Changes to a nanobody directed at a Burkholderiaceae NUDIX hydrolase

The surface covered by the nanobody consisted mainly of a helical stretch near the C-terminus of the target, a NUDIX hydrolase from Burkholderiaceae, together with a short piece of strand. It presented acidic side chains beside a nonpolar patch of valine, methionine and tyrosine. All structures and binding effects described here were predicted by computation rather than measured.

Target sequence: MKERATVLCQRGDRILLVARPRARWVLPGGKPRRGETLRDAARRELTEETGIVCRAVRPLFQFAGGNKQHHVFVADIEASAIARPAQEIARCAWFDRQAIASIDCSRPTPFIVRRALKVLDDERYVMAYMEAMLLQAAA

Starting nanobody sequence: QVQLVESGGGLVQPRGSLRLSCAASGFTSKILMMSWYRQAPGKEREMVSTIMTGSGRINYSDSVKGRFTISRDNAKNTVYLHMNSLKPEDTAVYYCNAYTRSDNPWGQGTQVTVSS

Predicted starting complex, target first:
Amino acid sequence: MKERATVLCQRGDRILLVARPRARWVLPGGKPRRGETLRDAARRELTEETGIVCRAVRPLFQFAGGNKQHHVFVADIEASAIARPAQEIARCAWFDRQAIASIDCSRPTPFIVRRALKVLDDERYVMAYMEAMLLQAAA
Amino acid sequence: QVQLVESGGGLVQPRGSLRLSCAASGFTSKILMMSWYRQAPGKEREMVSTIMTGSGRINYSDSVKGRFTISRDNAKNTVYLHMNSLKPEDTAVYYCNAYTRSDNPWGQGTQVTVSS
């Protein structure tokens, strides 16, 4: 099974997708180069495909789809980040999370996005709860 | 009925190792995070380590970084705390904790004693 670094970028409630000419929408990403970690591949592919230089990436989960093992990362990007298609990419766009189901995406893409957003929503919930508990203890 | 059962505590010499286990059962809401806390005699309960169940994101308190490792067996709904390079200061009752959207139950605790 081929390894792929797959990158989720959020700006507000929108998700970045990319497409090659005449191709379905996918998350940014690609296979690692020889000797490259999947984390470094995630950062490199995001920049090569979209021009975005993220502050960091961190792993979320792995997803088996088609003939690929997706190593899914979330990228920490500036709120002002601008995506511009580069190299093999013809289009970049930011989609509302609700629109993903109606977008002509590659087969695994909607499942990866749905799972990533659920994981991130759950993390935000727990972190907000813990922060509130710490503030109450300090008061 | 929700249950968290800790095991693996005991008496150990300084610089020794232990592995604690916490088995979760009876949860109807998804567990979002599992945690280890500890309470030494005369002290407040303090966080030791946390693991997010979705991403596997891990945090450690500064006092245990580099010595303790948290891990989770997804198939068994069990979290572990691998404790290495133990010090007398690690002597405490260790508690497992789970966070869901509906509640935040605790286990009954397991005693760890590091002889001085």

Residues were numbered sequentially along each chain, without an antibody numbering scheme. In the nanobody's CDR1 loop, K30 formed a salt bridge with target D122, L32 lay against target D122 and V126, and M33 met target V126 and M130. In CDR2, M52 covered target E123, V126 and M127, while S55 touched target L60 and hydrogen-bonded to target E123. Nearby, R57 rested against target R58 despite their shared positive charge. In CDR3, Y99 contacted target Y129 and M130, and R101 paired with target D122 while lying against target Y125, with which it also made a backbone hydrogen bond.

Each mutant was made from, and compared with, the parent sequence, meaning the best nanobody at that point.

L32I with S55F was predicted to be strongly deleterious. The mutant could not be placed reliably on the target. Phenylalanine lacks the hydroxyl that S55 had offered to target E123, and its ring may have been too large for the space beside target L60, although a contribution from L32I could not be excluded.

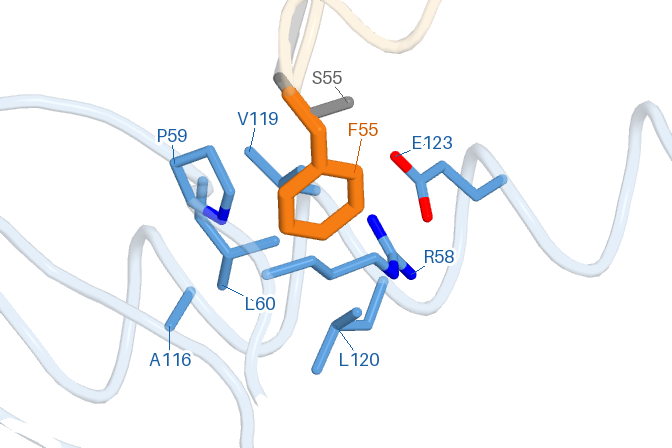
S55F is overlaid on the parent pose near target R58, L60 and E123, with the old side chain in gray, the new one in orange and target residues in blue. These views use one predicted model apiece and draw its polar contacts as dashes; the text counts only contacts that most of the models share.

Computed binding went down sharply with L32W and S55I. No dependable binding position emerged. Isoleucine also removed the hydroxyl at position 55, while tryptophan may have crowded target D122 and V126, where leucine had fitted.

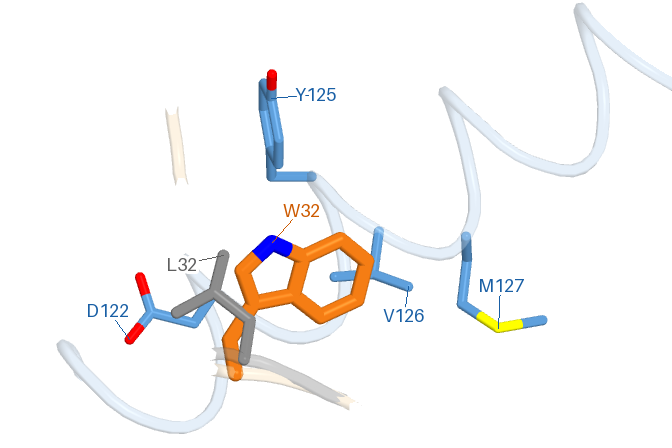
L32W is overlaid on the parent pose beside target D122, Y125 and V126.

The combination of R101W and N104K was expected to reduce affinity greatly. Its placement was uncertain, but tryptophan could not have preserved the salt bridge from R101 to target D122. Since N104 had only grazed target Y129, loss of the arginine seemed the likelier cause.

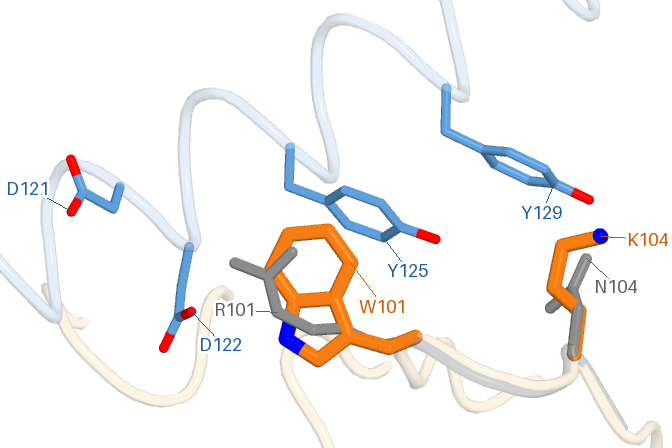
R101W and N104K are superimposed on the parent pose with target D122, Y125 and Y129.

M52I together with T100S was predicted to be neutral. The shorter I52 kept target V126 but no longer reached E123 or M127, and S100 gave up a marginal contact with target Y125. Elsewhere, S55 and R57 stopped packing against target L60 and R58, respectively, and R101 lost its backbone hydrogen bond to target Y125. The contacts did not explain why these losses cost so little. The parent sequence was retained.

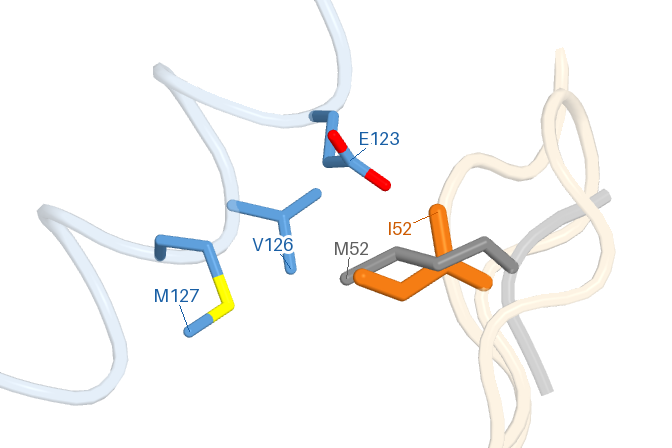
M52I is shown with target E123, V126 and M127.

Pairing M52I with T53I left computed binding about the same. Here I52 touched target E123 and V126, and position 53 made no lasting contact as either residue. The same interactions of S55, R57 and R101 disappeared. Methionine thus appeared dispensable at position 52, but neither change was carried forward.

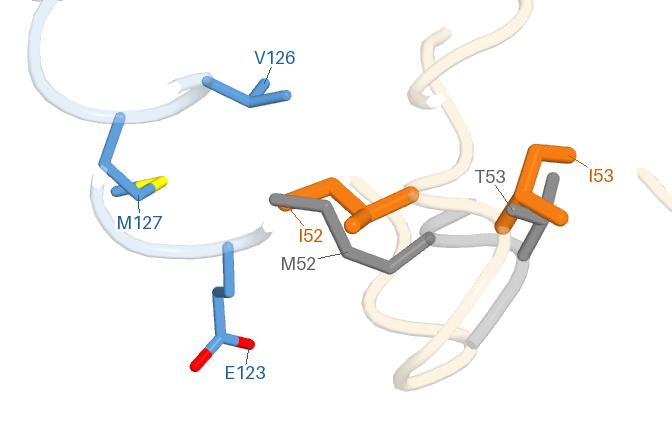
M52I and T53I are shown with target E123, V126 and M127.

The mutant carrying K30Y and T100V was predicted to be very harmful to binding. It had no well-defined position on the target. Tyrosine removed the positive charge that had paired with target D122, plausibly a greater loss than the faint contact between T100 and target Y125, though valine might also have disturbed CDR3.

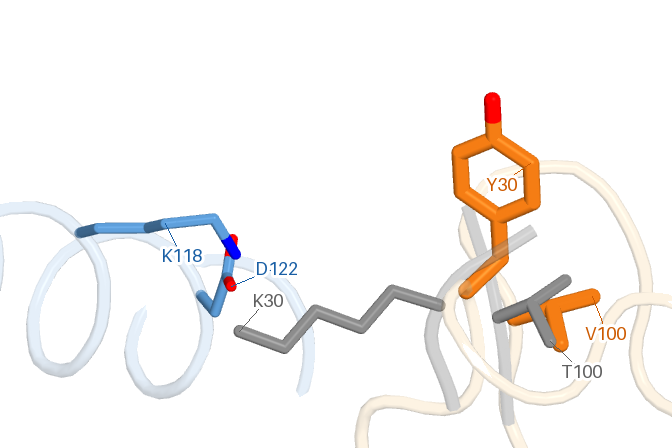
K30Y and T100V are drawn with target K118 and D122.

With S55A and N104P, computed binding went down. The complex was again uncertain. Alanine was unlikely to cause crowding, but it could not hydrogen-bond to target E123. Proline, replacing a residue that only brushed target Y129, may instead have acted by constraining the CDR3 backbone.

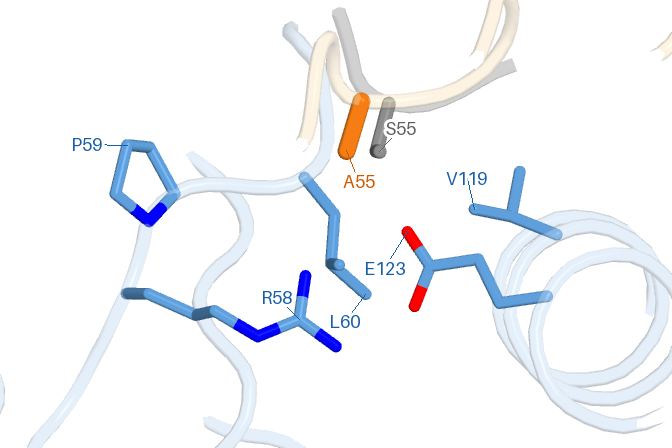
S55A is shown among target R58, L60, V119 and E123.

L32I combined with M52F was predicted to be strongly beneficial. I32 lay against target D122 and V126 as leucine had, while F52 kept target E123 and M127 but not V126. With no new partners, the gain may have come from a closer fit of the rigid ring or the β-branched isoleucine against the helix. The result also suggested that S55F had been the main liability in the earlier mutant containing L32I. Both L32I and M52F entered the parent sequence.

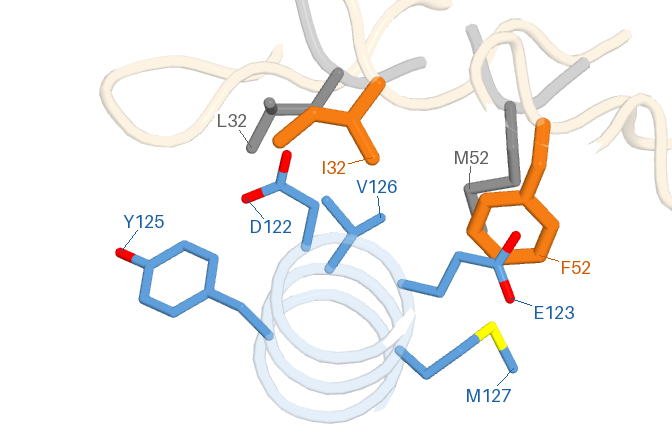
M52F and L32I are shown against target D122, E123, V126 and M127.

K30R and Y99F together were expected to enhance affinity. In the parent sequence, K30 had come to touch target D122 only lightly, whereas R30 formed a salt bridge with it and lay along target K118 despite the like charge. F99 retained target V126 and Y129, both then contacted by Y99, and exchanged target M130 for Y125. In addition, R57 gained a salt bridge to target E123, while N104 lost its packing against target Y129. Better charge pairing was a plausible explanation, and the tyrosine hydroxyl seemed unnecessary. This mutant became the parent sequence.

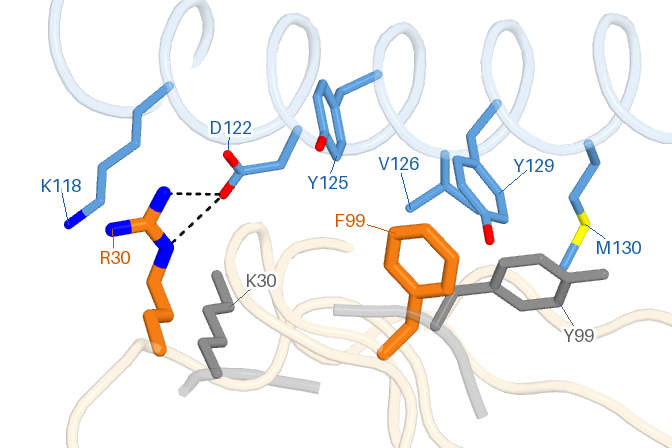
Y99F and K30R are drawn with target K118, D122, Y125, V126, Y129 and M130.

G54N with F99R was predicted to be highly deleterious. No reliable complex was obtained. Arginine put a charge where phenylalanine had covered target Y125, V126 and Y129, probably a poor match for that largely nonpolar surface. G54 had scarcely reached target L60 and V119, but glycine may have allowed a loop shape that asparagine disturbed.

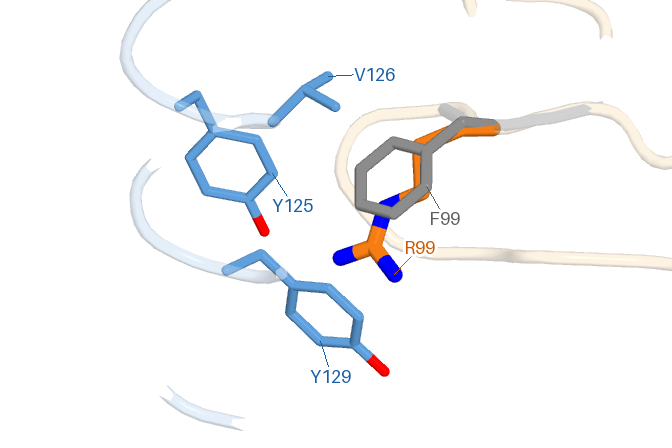
F99R is overlaid on the parent pose beside target Y125, V126 and Y129.

Computed binding fell steeply when I32L was combined with F99W. L32 still met target D122 and V126, and W99 kept target V126 and Y129 while trading Y125 for M130. However, R30 no longer rested on target K118, and R101 lost a hydrogen bond to the backbone of target D121. The bulky indole may have displaced its neighbors, or the return to leucine may have undone part of the earlier gain.

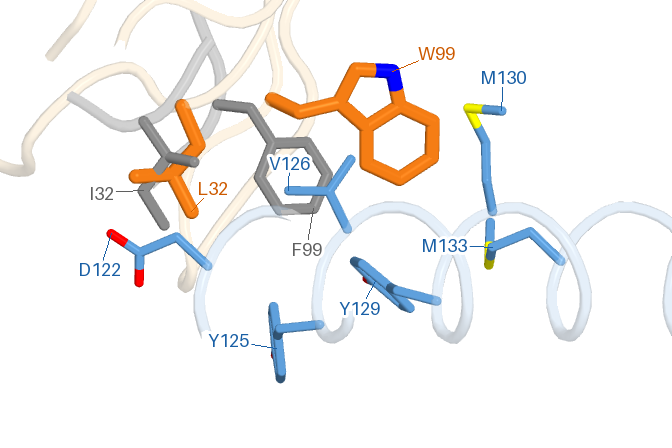
F99W and I32L are shown with target D122, Y125, V126, Y129 and M130.

R30S plus F99L was expected to reduce affinity substantially. S30 held neither target D122 nor K118, and L99 kept target V126 and Y129 but not Y125. The nanobody shifted, F52 left target M127, and R101 lost its hydrogen bond to target D121. Removal of the salt bridge may have loosened the interface, although the effect of leucine could not be separated.

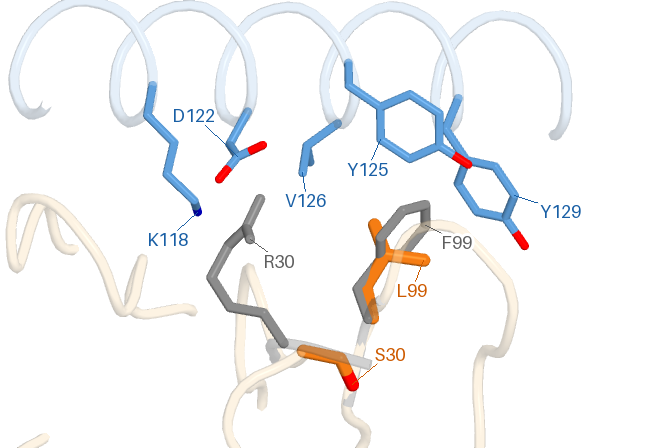
F99L and R30S are drawn with target K118, D122, Y125, V126 and Y129.

F99W paired with R101F was predicted to be severely harmful. The binding position became uncertain. Phenylalanine could reproduce neither arginine's salt bridge to target D122 nor its side-chain hydrogen bonding, and W99 again added bulk. Both aromatic replacements of R101 had thus accompanied large losses, each alongside another change.

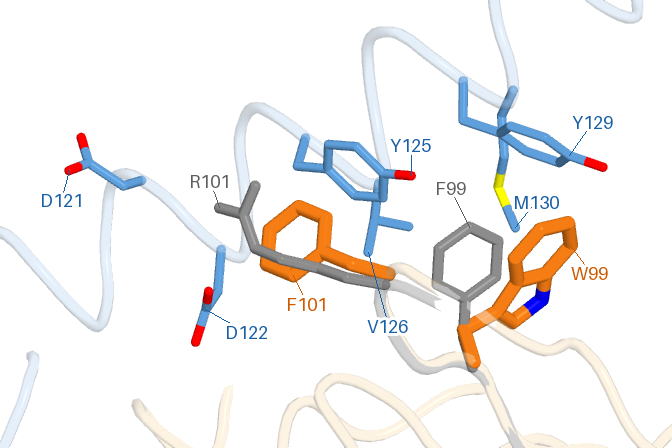
F99W and R101F are superimposed on the parent pose with target D121, D122, Y125 and Y129.

Computed binding went up with R57W and F99I. W57 gave up the salt bridge to target E123, but it stayed against target R58 without the charge repulsion and reached target M127, which F52 released. I99 kept target V126 and Y129 and contacted M130 in place of Y125. Elsewhere, S55 gained a hydrogen bond to target R58, and N104 both packed against and hydrogen-bonded to target Y129. Relief of repulsion and a compact fit at position 99 may each have helped. Both changes were carried into the parent sequence.

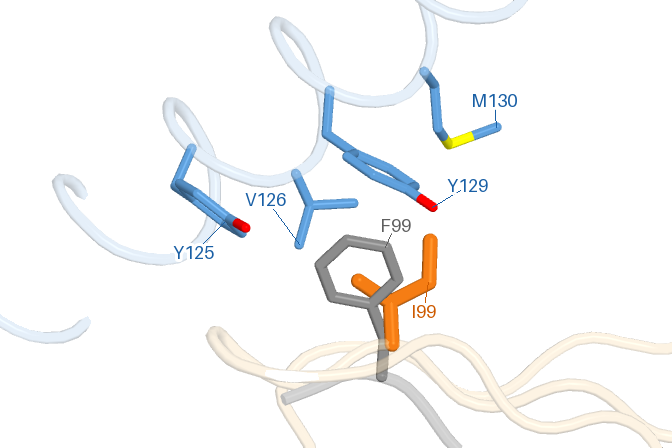
F99I is shown against target Y125, V126, Y129 and M130.

R30Q with I32G was predicted to be markedly deleterious. The mutant could not be positioned with confidence. Glutamine lacked the charge for a salt bridge to target D122, and glycine removed the side chain covering target D122 and V126, so both probably weakened the hold of CDR1.

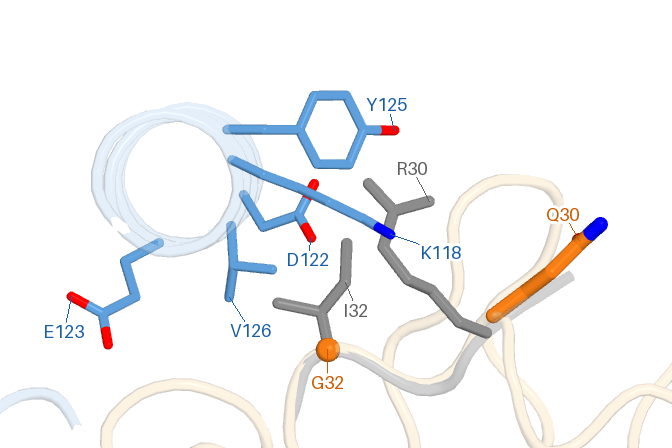
I32G and R30Q are overlaid on the parent pose near target K118, D122 and V126.

The best design overall carried K30R, L32I, M52F, R57W and Y99I relative to the start. Its interface was modelled with confidence, and its predicted binding was far better than that of the starting nanobody.

Final sequence: QVQLVESGGGLVQPRGSLRLSCAASGFTSRIIMMSWYRQAPGKEREMVSTIFTGSGWINYSDSVKGRFTISRDNAKNTVYLHMNSLKPEDTAVYYCNAITRSDNPWGQGTQVTVSS

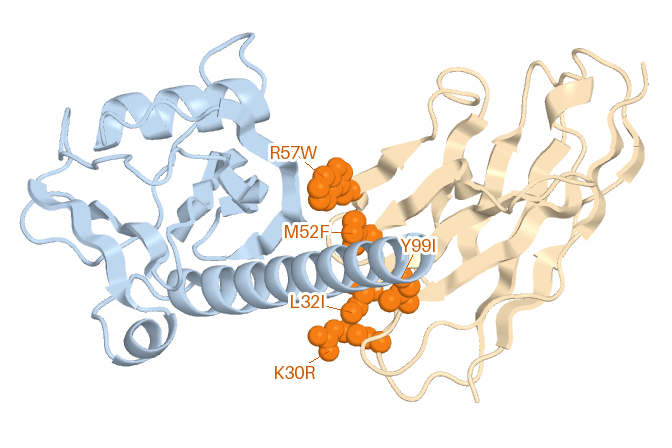
The whole final complex is shown with the target in pale blue, the nanobody in pale orange and the side chains that differ from the start as orange spheres.

Taken together, the predictions favored a binder with positive charge facing target D122 and nonpolar side chains along the adjoining helix, although the paired changes left individual contributions a matter of inference. Arginines at nanobody positions 30 and 101 supplied the charge. I32, the unvaried M33 and I99 surrounded target V126, with position 99 also covering target Y129 and M130. In CDR2, the preferred arrangement was an aromatic ring at 52, a small hydrogen-bonding serine at 55 and an uncharged aromatic at 57 beside target R58, while N104 in CDR3 added a polar contact with target Y129. The predictions argued against removing the charge at 30 or 101, replacing S55 with a nonpolar residue, placing glycine or tryptophan at 32, and introducing arginine or tryptophan at 99.